Q: The target is a MerR family transcriptional regulator from an unclassified Actinobaculum, possibly just one domain of it.

Target sequence: MEIGEFSTQVGLPTSTLHYYERCGLLSPARNKSGHRDYSSQDVAWVQFICRLKATGMPLADIKRYADLRARGDETLAERMAMLHEHRKNVEQEIARWQENLGRLEHKIDHYQKLLKARPSGDHTEGS

Starting minibinder: SDEEKRRILRRLRRRRRRMKAELDRAIAAAGESEEDEERVFDLAAAYSRYSRALRDLAAEFFN

Computed backbone of the complex, before any changes:
């Protein structure tokens, strides 16, 4: 597919895709006219890069992962080691959110108790 | 209203717990494939985005 359709399908601007190409993260084939011809494998790869970025993998590590991937199946064990190390970092981030929300939930419960305990001393007595 | 805020927060807390349970299941089911890790990372990104939104909303409610 041409870059316009590819950009729409992966949800990234064409400027970002050109940057990925300059960085060596993306290497599309060329058609007979010399235009970039993106494959379904390019879509899957860019989507995976986006997930790694969204979970906080540094660009340098993403580039290293990409270099290993380009070497094929001989690097699979090393690639999986990188992803397992990244998963440890992701799990630590999730644990931090669990802790932060636990403290927030304690504040919410306390505030809700104060609201229930609000004085009602100004009502006239109702039956 | 304070009661409406409590209802909204209860609903959001339940959804966050469901998202965490799905993430935990994906972590437990993850094998030795790049696809399994991709699913874990996708769910983790969603959990983190939702947790941030919940924190921000609760702060707005109880300023």
């Amino acid at each position: 597919m041409e870059i316009g359709e590819f950009s729409t399908q992966v949800g990234l601007p064409t400027s970002t895709l050109h940057y990925y190409e300059r960085c060596g993260l993306l290497s599309p084939a060329r058609n007979k006219s010399g235009h970039r011809d993106y494959s379904s494998q390019d879509v899957a790869w860019v989507q995976f890069i986006c997930r790694l970025k969204a979970t906080g993998m540094p660009l340098a590590d993403i580039k290293r992962y990409a270099d290993l991937r380009a070497r094929g199946d001989e690097t699979l064990a090393e690639r999986m080691a990188m992803l397992h190390e990244h998963r440890k970092n992701v799990e630590q981030e999730i644990a931090r959110w669990q802790e932060n929300l636990g403290r927030l939930e304690h504040k919410i419960d306390h505030y809700q108790k104060l609201l229930k305990a609000r004085p009602s001393g100004d009502h006239t007595e109702g039956s | 209203s304070d009661e409406e805020k409590r209802r909204i927060l209860r609903r959001l807390r339940r959804r966050r717990r469901r998202m965490k349970a799905e993430l935990d299941r994906a972590i437990a089911a993850a094998g030795e494939s790049e696809e399994d890790e991709e699913r874990v990372f996708d769910l983790a990104a969603a959990y983190s985005r939702y947790s941030r939104a919940l924190r921000d909303l609760a702060a707005e409610f109880f300023n």

A: All structures and effects on binding here are a prediction model's presumably reasonable guesses, not measurements.

Q: What does K to L at binder position 20 do?

A: It brings a large predicted loss. K20, in the binder's first helix, rests against the target's I94 and Q98. With leucine, the model cannot place the binder reliably, so this partly polar site may need more than a hydrophobic side chain.

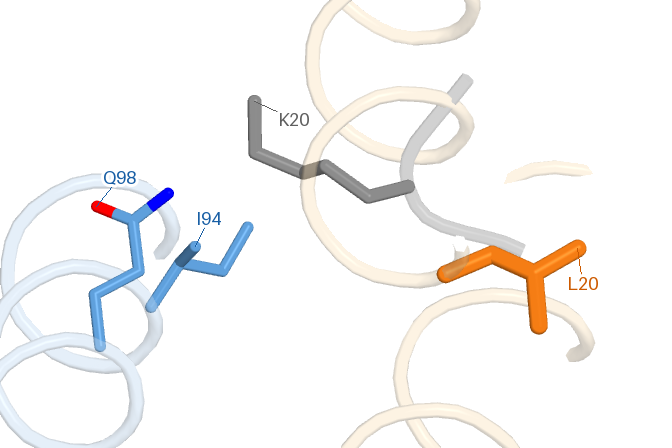
K20L beside the target's I94 and Q98, with the old side chain gray, the new one orange and target residues blue. Only one of the repeated predictions is pictured each time, with dashes for its possible hydrogen bonds; the text follows the consensus of the predictions, so the two can differ.

Q: What about E to G at position 34?

A: The modelled interaction gets much weaker. E34, early in the second helix, hydrogen-bonds to the target's Y65, forms a salt bridge with R79 and touches L83. Glycine offers none of this and may loosen the helix. No dependable pose emerges.

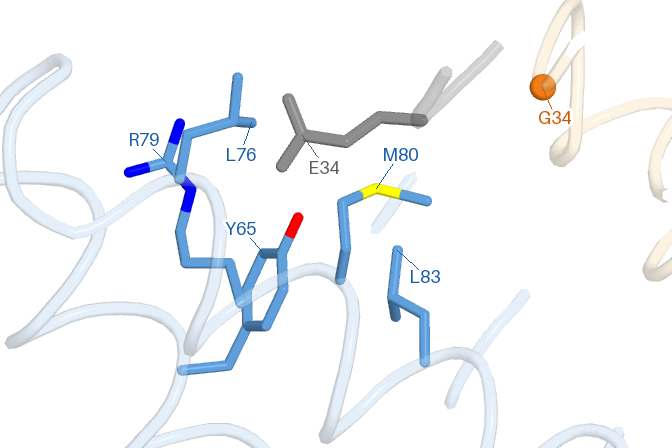
E34G overlaid on the parent's pose, near the target's Y65, R79 and L83.

Q: Suppose we combine E to F at position 37, D to E at 42 and L to V at 54?

A: This mutant ranks better and becomes the parent. In the second helix, F37 trades a salt bridge with the target's R87 for broad packing against M80, L83, H84 and R87. E42 touches the target's R51 without the former salt bridge, and V54 loses hold of L101. The aromatic packing is a plausible cause, but this mutant alone cannot separate the replacements.

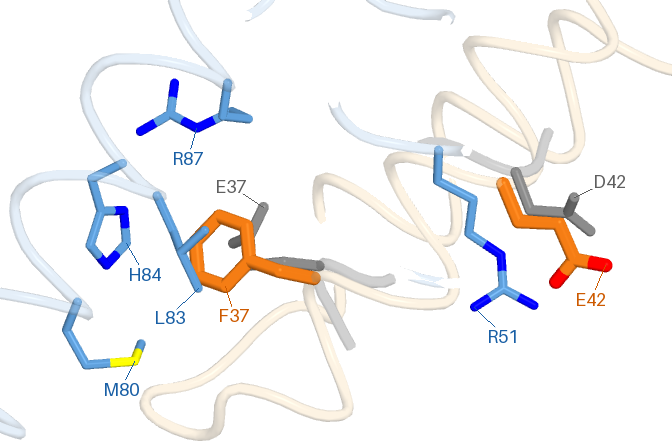
E37F and D42E with the target's R51, M80, L83, H84 and R87.

Q: How does A to P at position 44 fare?

A: It is predicted to be very harmful, leaving the binder's placement uncertain. A44 only grazes the target's T55, V90 and I94, but it lies within the second helix, which proline probably distorts.

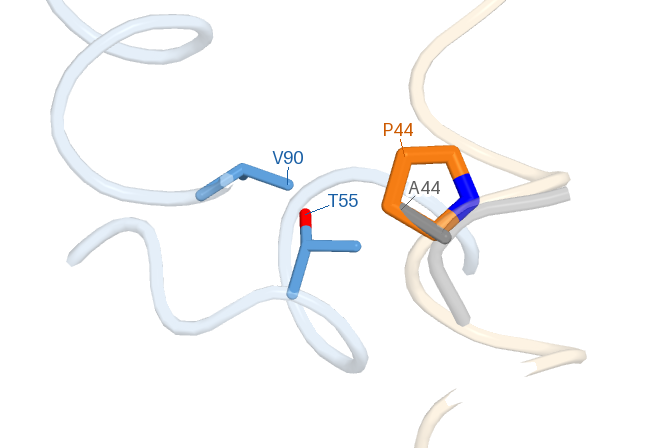
A44P overlaid on the parent's pose, near the target's T55 and V90.

Q: And R to Y at position 16?

A: That ranks far worse. R16, in the first helix, lies against the target's L101 and forms a salt bridge with E105. Tyrosine keeps the L101 contact but has no positive charge to offer E105.

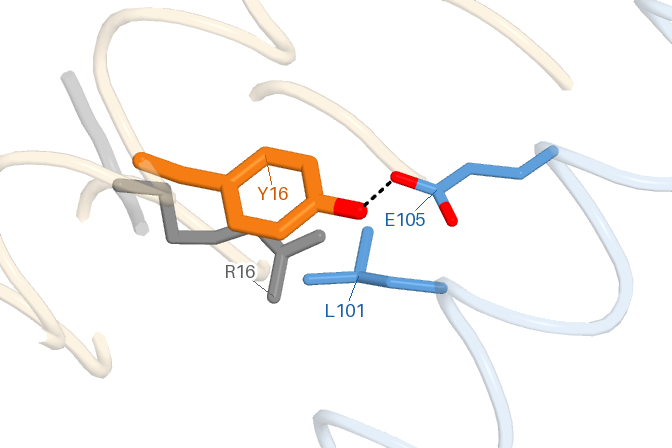
R16Y with the target's L101 and E105.

Q: What happens with F to E at position 37?

A: The predicted loss is large. The ring's packing against the target's M80, L83, H84 and R87 is removed, and the model finds no trustworthy pose. Since the binder keeps E42 and V54, this points to F37 as the source of the earlier gain.

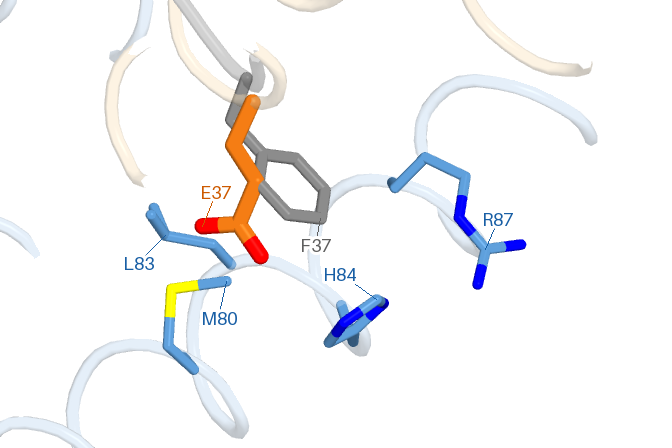
F37E overlaid on the parent's pose, with the target's M80, L83, H84 and R87.

Q: What about R to M at position 16?

A: It is expected to hurt. Methionine still meets the target's L101 but cannot pair with E105. The binder's L23 and F41 also lose contact with the target's I94 and V90, respectively. As with tyrosine, the missing charge is the likely problem, though the penalty is smaller here.

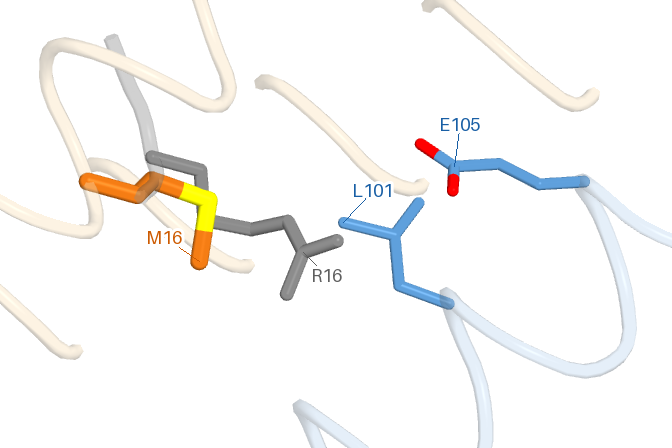
R16M with the target's L101 and E105.

Q: What does L to A at position 9 do?

A: The modelled interaction becomes much weaker. Either side chain, in the first helix, only brushes the target's I108. The target's W97 gains contact with the binder's S48 and loses it with R55. These shifts hardly explain so large a drop; perhaps L9 supports the binder's own fold.

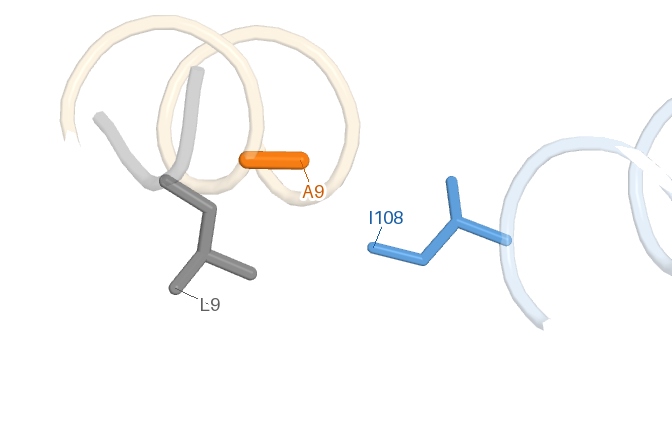
L9A beside the target's I108.

Q: How about R to N at position 6, R to K at 10 and R to A at 55?

A: Together they give a predicted loss. N6 keeps touching the target's Q112 and adds a hydrogen bond, while position 10 has no consistent target contact either way. R55 lies across the target's W97, L101 and L104, whereas alanine just skims L101. The binder's L23, S51 and A58 lose contacts too. Thinner packing may be responsible, but no replacement is isolated.

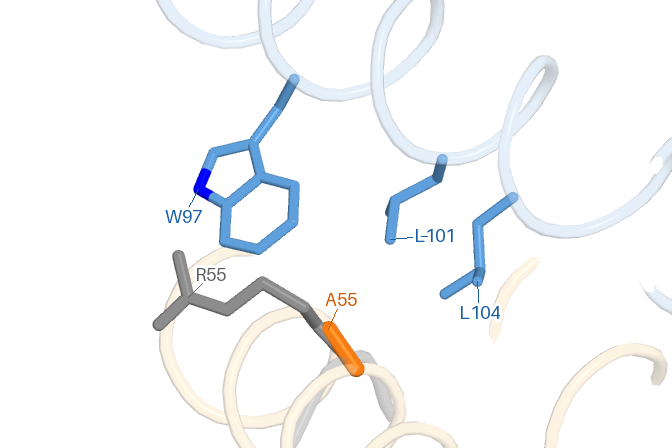
R55A with the target's W97, L101 and L104.

Q: And R to N at position 16, E to L at 32 and S to N at 51?

A: This mutant ranks far worse. N16 keeps the target's L101 and hydrogen-bonds to Q98, but loses the E105 salt bridge. L32, in the loop, makes only glancing target contact. N51 stays on the target's W97 and adds a hydrogen bond to N100, while W97 exchanges the binder's R52 and R55 for Y47 and S48. The lost charge fits the other position 16 results, although the blame may be shared.

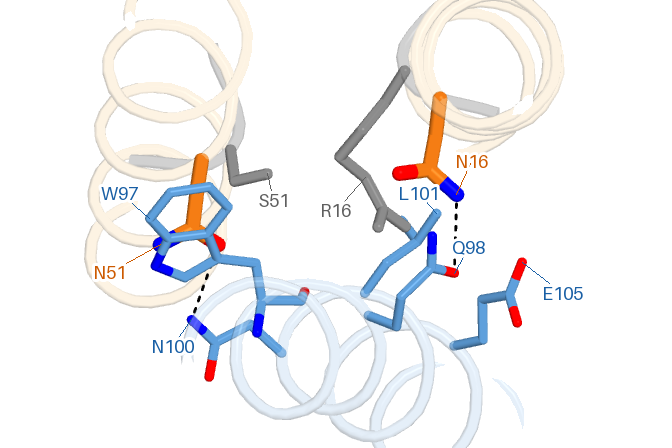
R16N and S51N with the target's W97, Q98, N100, L101 and E105.

Q: What about K to R at position 20, E to D at 34 and A to M at 58?

A: The combination is predicted to be very harmful, with no reliable pose. In the parent, K20 meets the target's I94 and Q98, E34 reaches Y65, R79 and L83, and A58 sits against L104. Aspartate might fall short, or either larger residue might crowd its site; the effects cannot be separated.

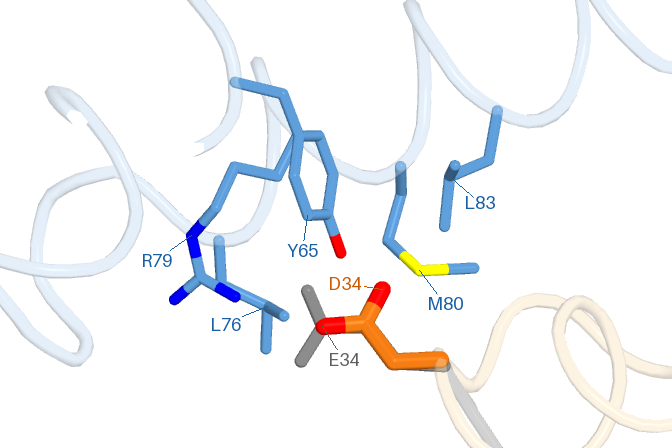
E34D overlaid on the parent's pose, near the target's Y65, R79 and L83.

Q: How does K to E at position 20 fare?

A: The modelled interaction gets weaker. Glutamate leaves the target's I94 and only grazes Q98, although the binder's L9 and Y47 pick up contacts with I108 and Q98, respectively. With leucine also unfavorable, the site seems to suit lysine's combination of a long hydrocarbon stem and a charged tip.

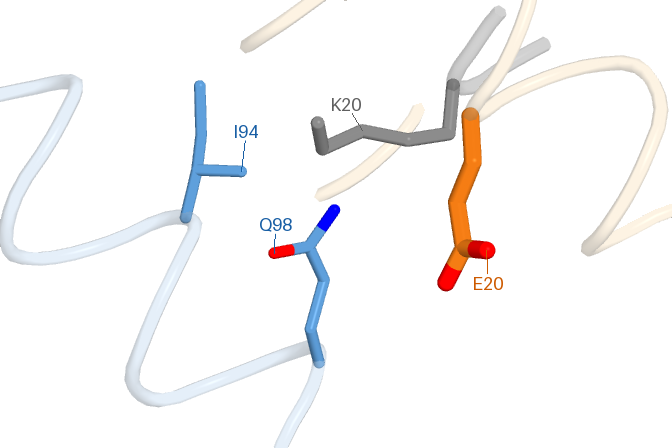
K20E with the target's I94 and Q98.

Q: Suppose we make K to L at position 5, R to H at 6 and S to R at 48?

A: That is expected to hurt. Position 5 stays without a lasting target contact, and H6 keeps the target's Q112. Serine 48 only brushes the target's E93, I94 and W97, while arginine leans on W97 and hydrogen-bonds to the A54 backbone. The binder's R52 loses W97, but R16 and Y47 gain hydrogen bonds to the target's Q98, and F61 reaches Y111. The contacts do not explain the loss.

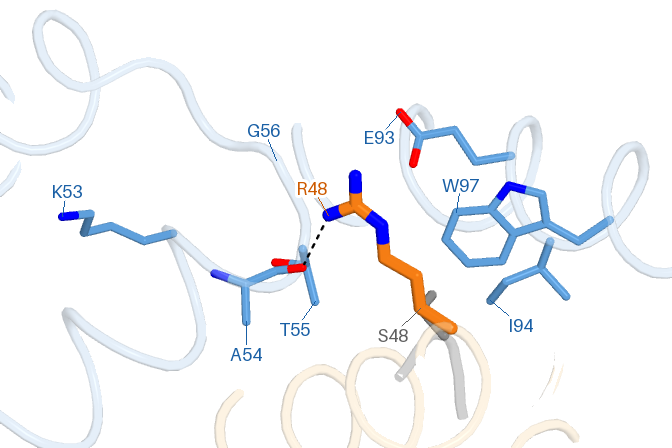
S48R with the target's A54, E93, I94 and W97.

Q: What does E to D at position 38 do?

A: It gives a predicted gain and is carried forward. In the parent's second helix, E38 packs only against the target's F48. Aspartate keeps that contact and forms a salt bridge with the target's R51, so the shorter side chain apparently positions its charge better. The binder's E32 also gains a hydrogen bond to H84, and E34 a salt bridge with R69.

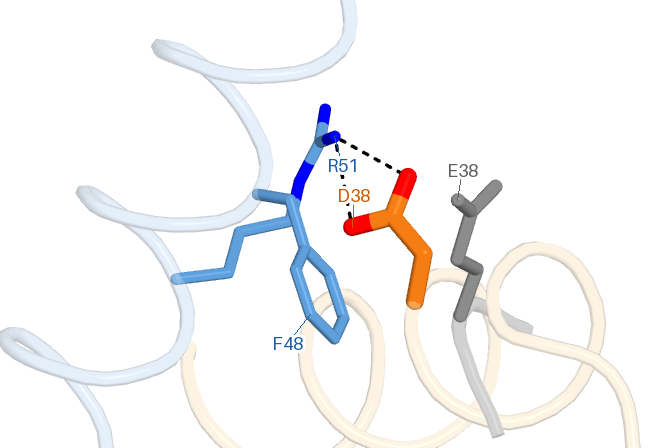
E38D with the target's F48 and R51.

Q: And S to L at position 48?

A: This is predicted to be helpful, and the mutant becomes the parent. Leucine nestles against the target's E93, I94 and W97, which serine scarcely reaches, probably filling a largely hydrophobic gap. Elsewhere, the binder's V40 gains contact with R87, and E34 packs against R69 but loses its R79 salt bridge. The binder's L23 and F41 let go of I94 and V90, respectively.

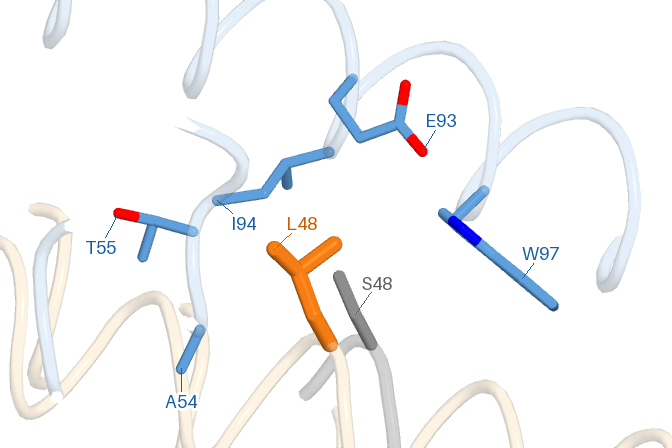
S48L with the target's E93, I94 and W97.

Q: What about R to Q at position 55?

A: It is predicted to be harmless, ranking about level with the parent, which stays. Both side chains lie against the target's W97, suggesting that reach matters more than charge here.

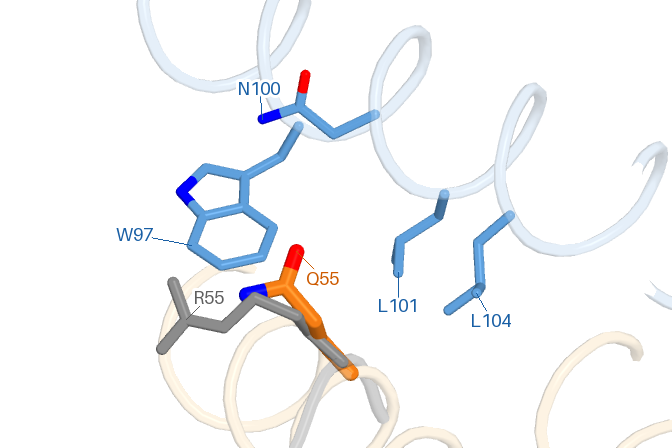
R55Q with the target's W97, N100, L101 and L104.

Q: Which design ranks best overall?

A: The one carrying E to F at position 37, E to D at 38, D to E at 42, S to L at 48 and L to V at 54. It ranks far better than the start, with a confidently predicted interface.

Its sequence: SDEEKRRILRRLRRRRRRMKAELDRAIAAAGESEEDFDRVFELAAAYLRYSRAVRDLAAEFFN

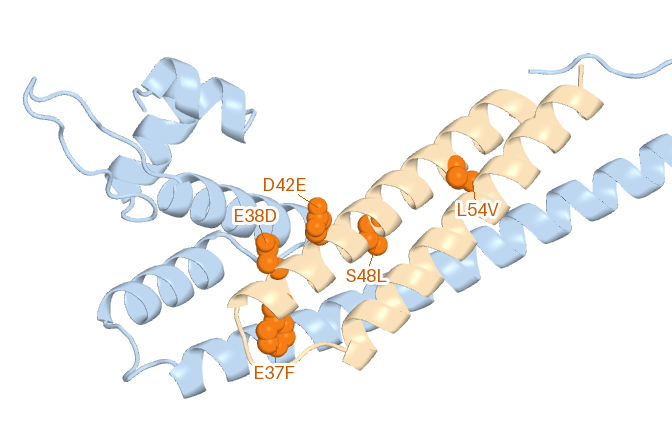
The final complex, with the target pale blue, the binder pale orange and side chains that differ from the start as orange spheres.

Q: What does this target want from a binder?

A: The predictions favor hydrophobic packing flanked by well-placed charges. On the second helix, that means phenylalanine at 37 against the target's M80, L83, H84 and R87, and leucine at 48 against E93, I94 and W97. The binder's F41 and Y47 also pack throughout, though neither is varied. Acidic residues suit the nearby arginines: glutamate at 34 for the target's Y65 and R69, and aspartate at 38 for its R51. On the first helix, the predictions favor arginine at 16 for the target's E105, lysine at 20 for I94 and Q98, and leucine at 9. Position 55 accepts arginine or glutamine against the target's W97.

They disfavor losing the charge at 16, leucine or glutamate at 20, alanine at 9, glycine at 34, glutamate at 37 and proline at 44. Added hydrogen bonds alone do not assure a predicted gain.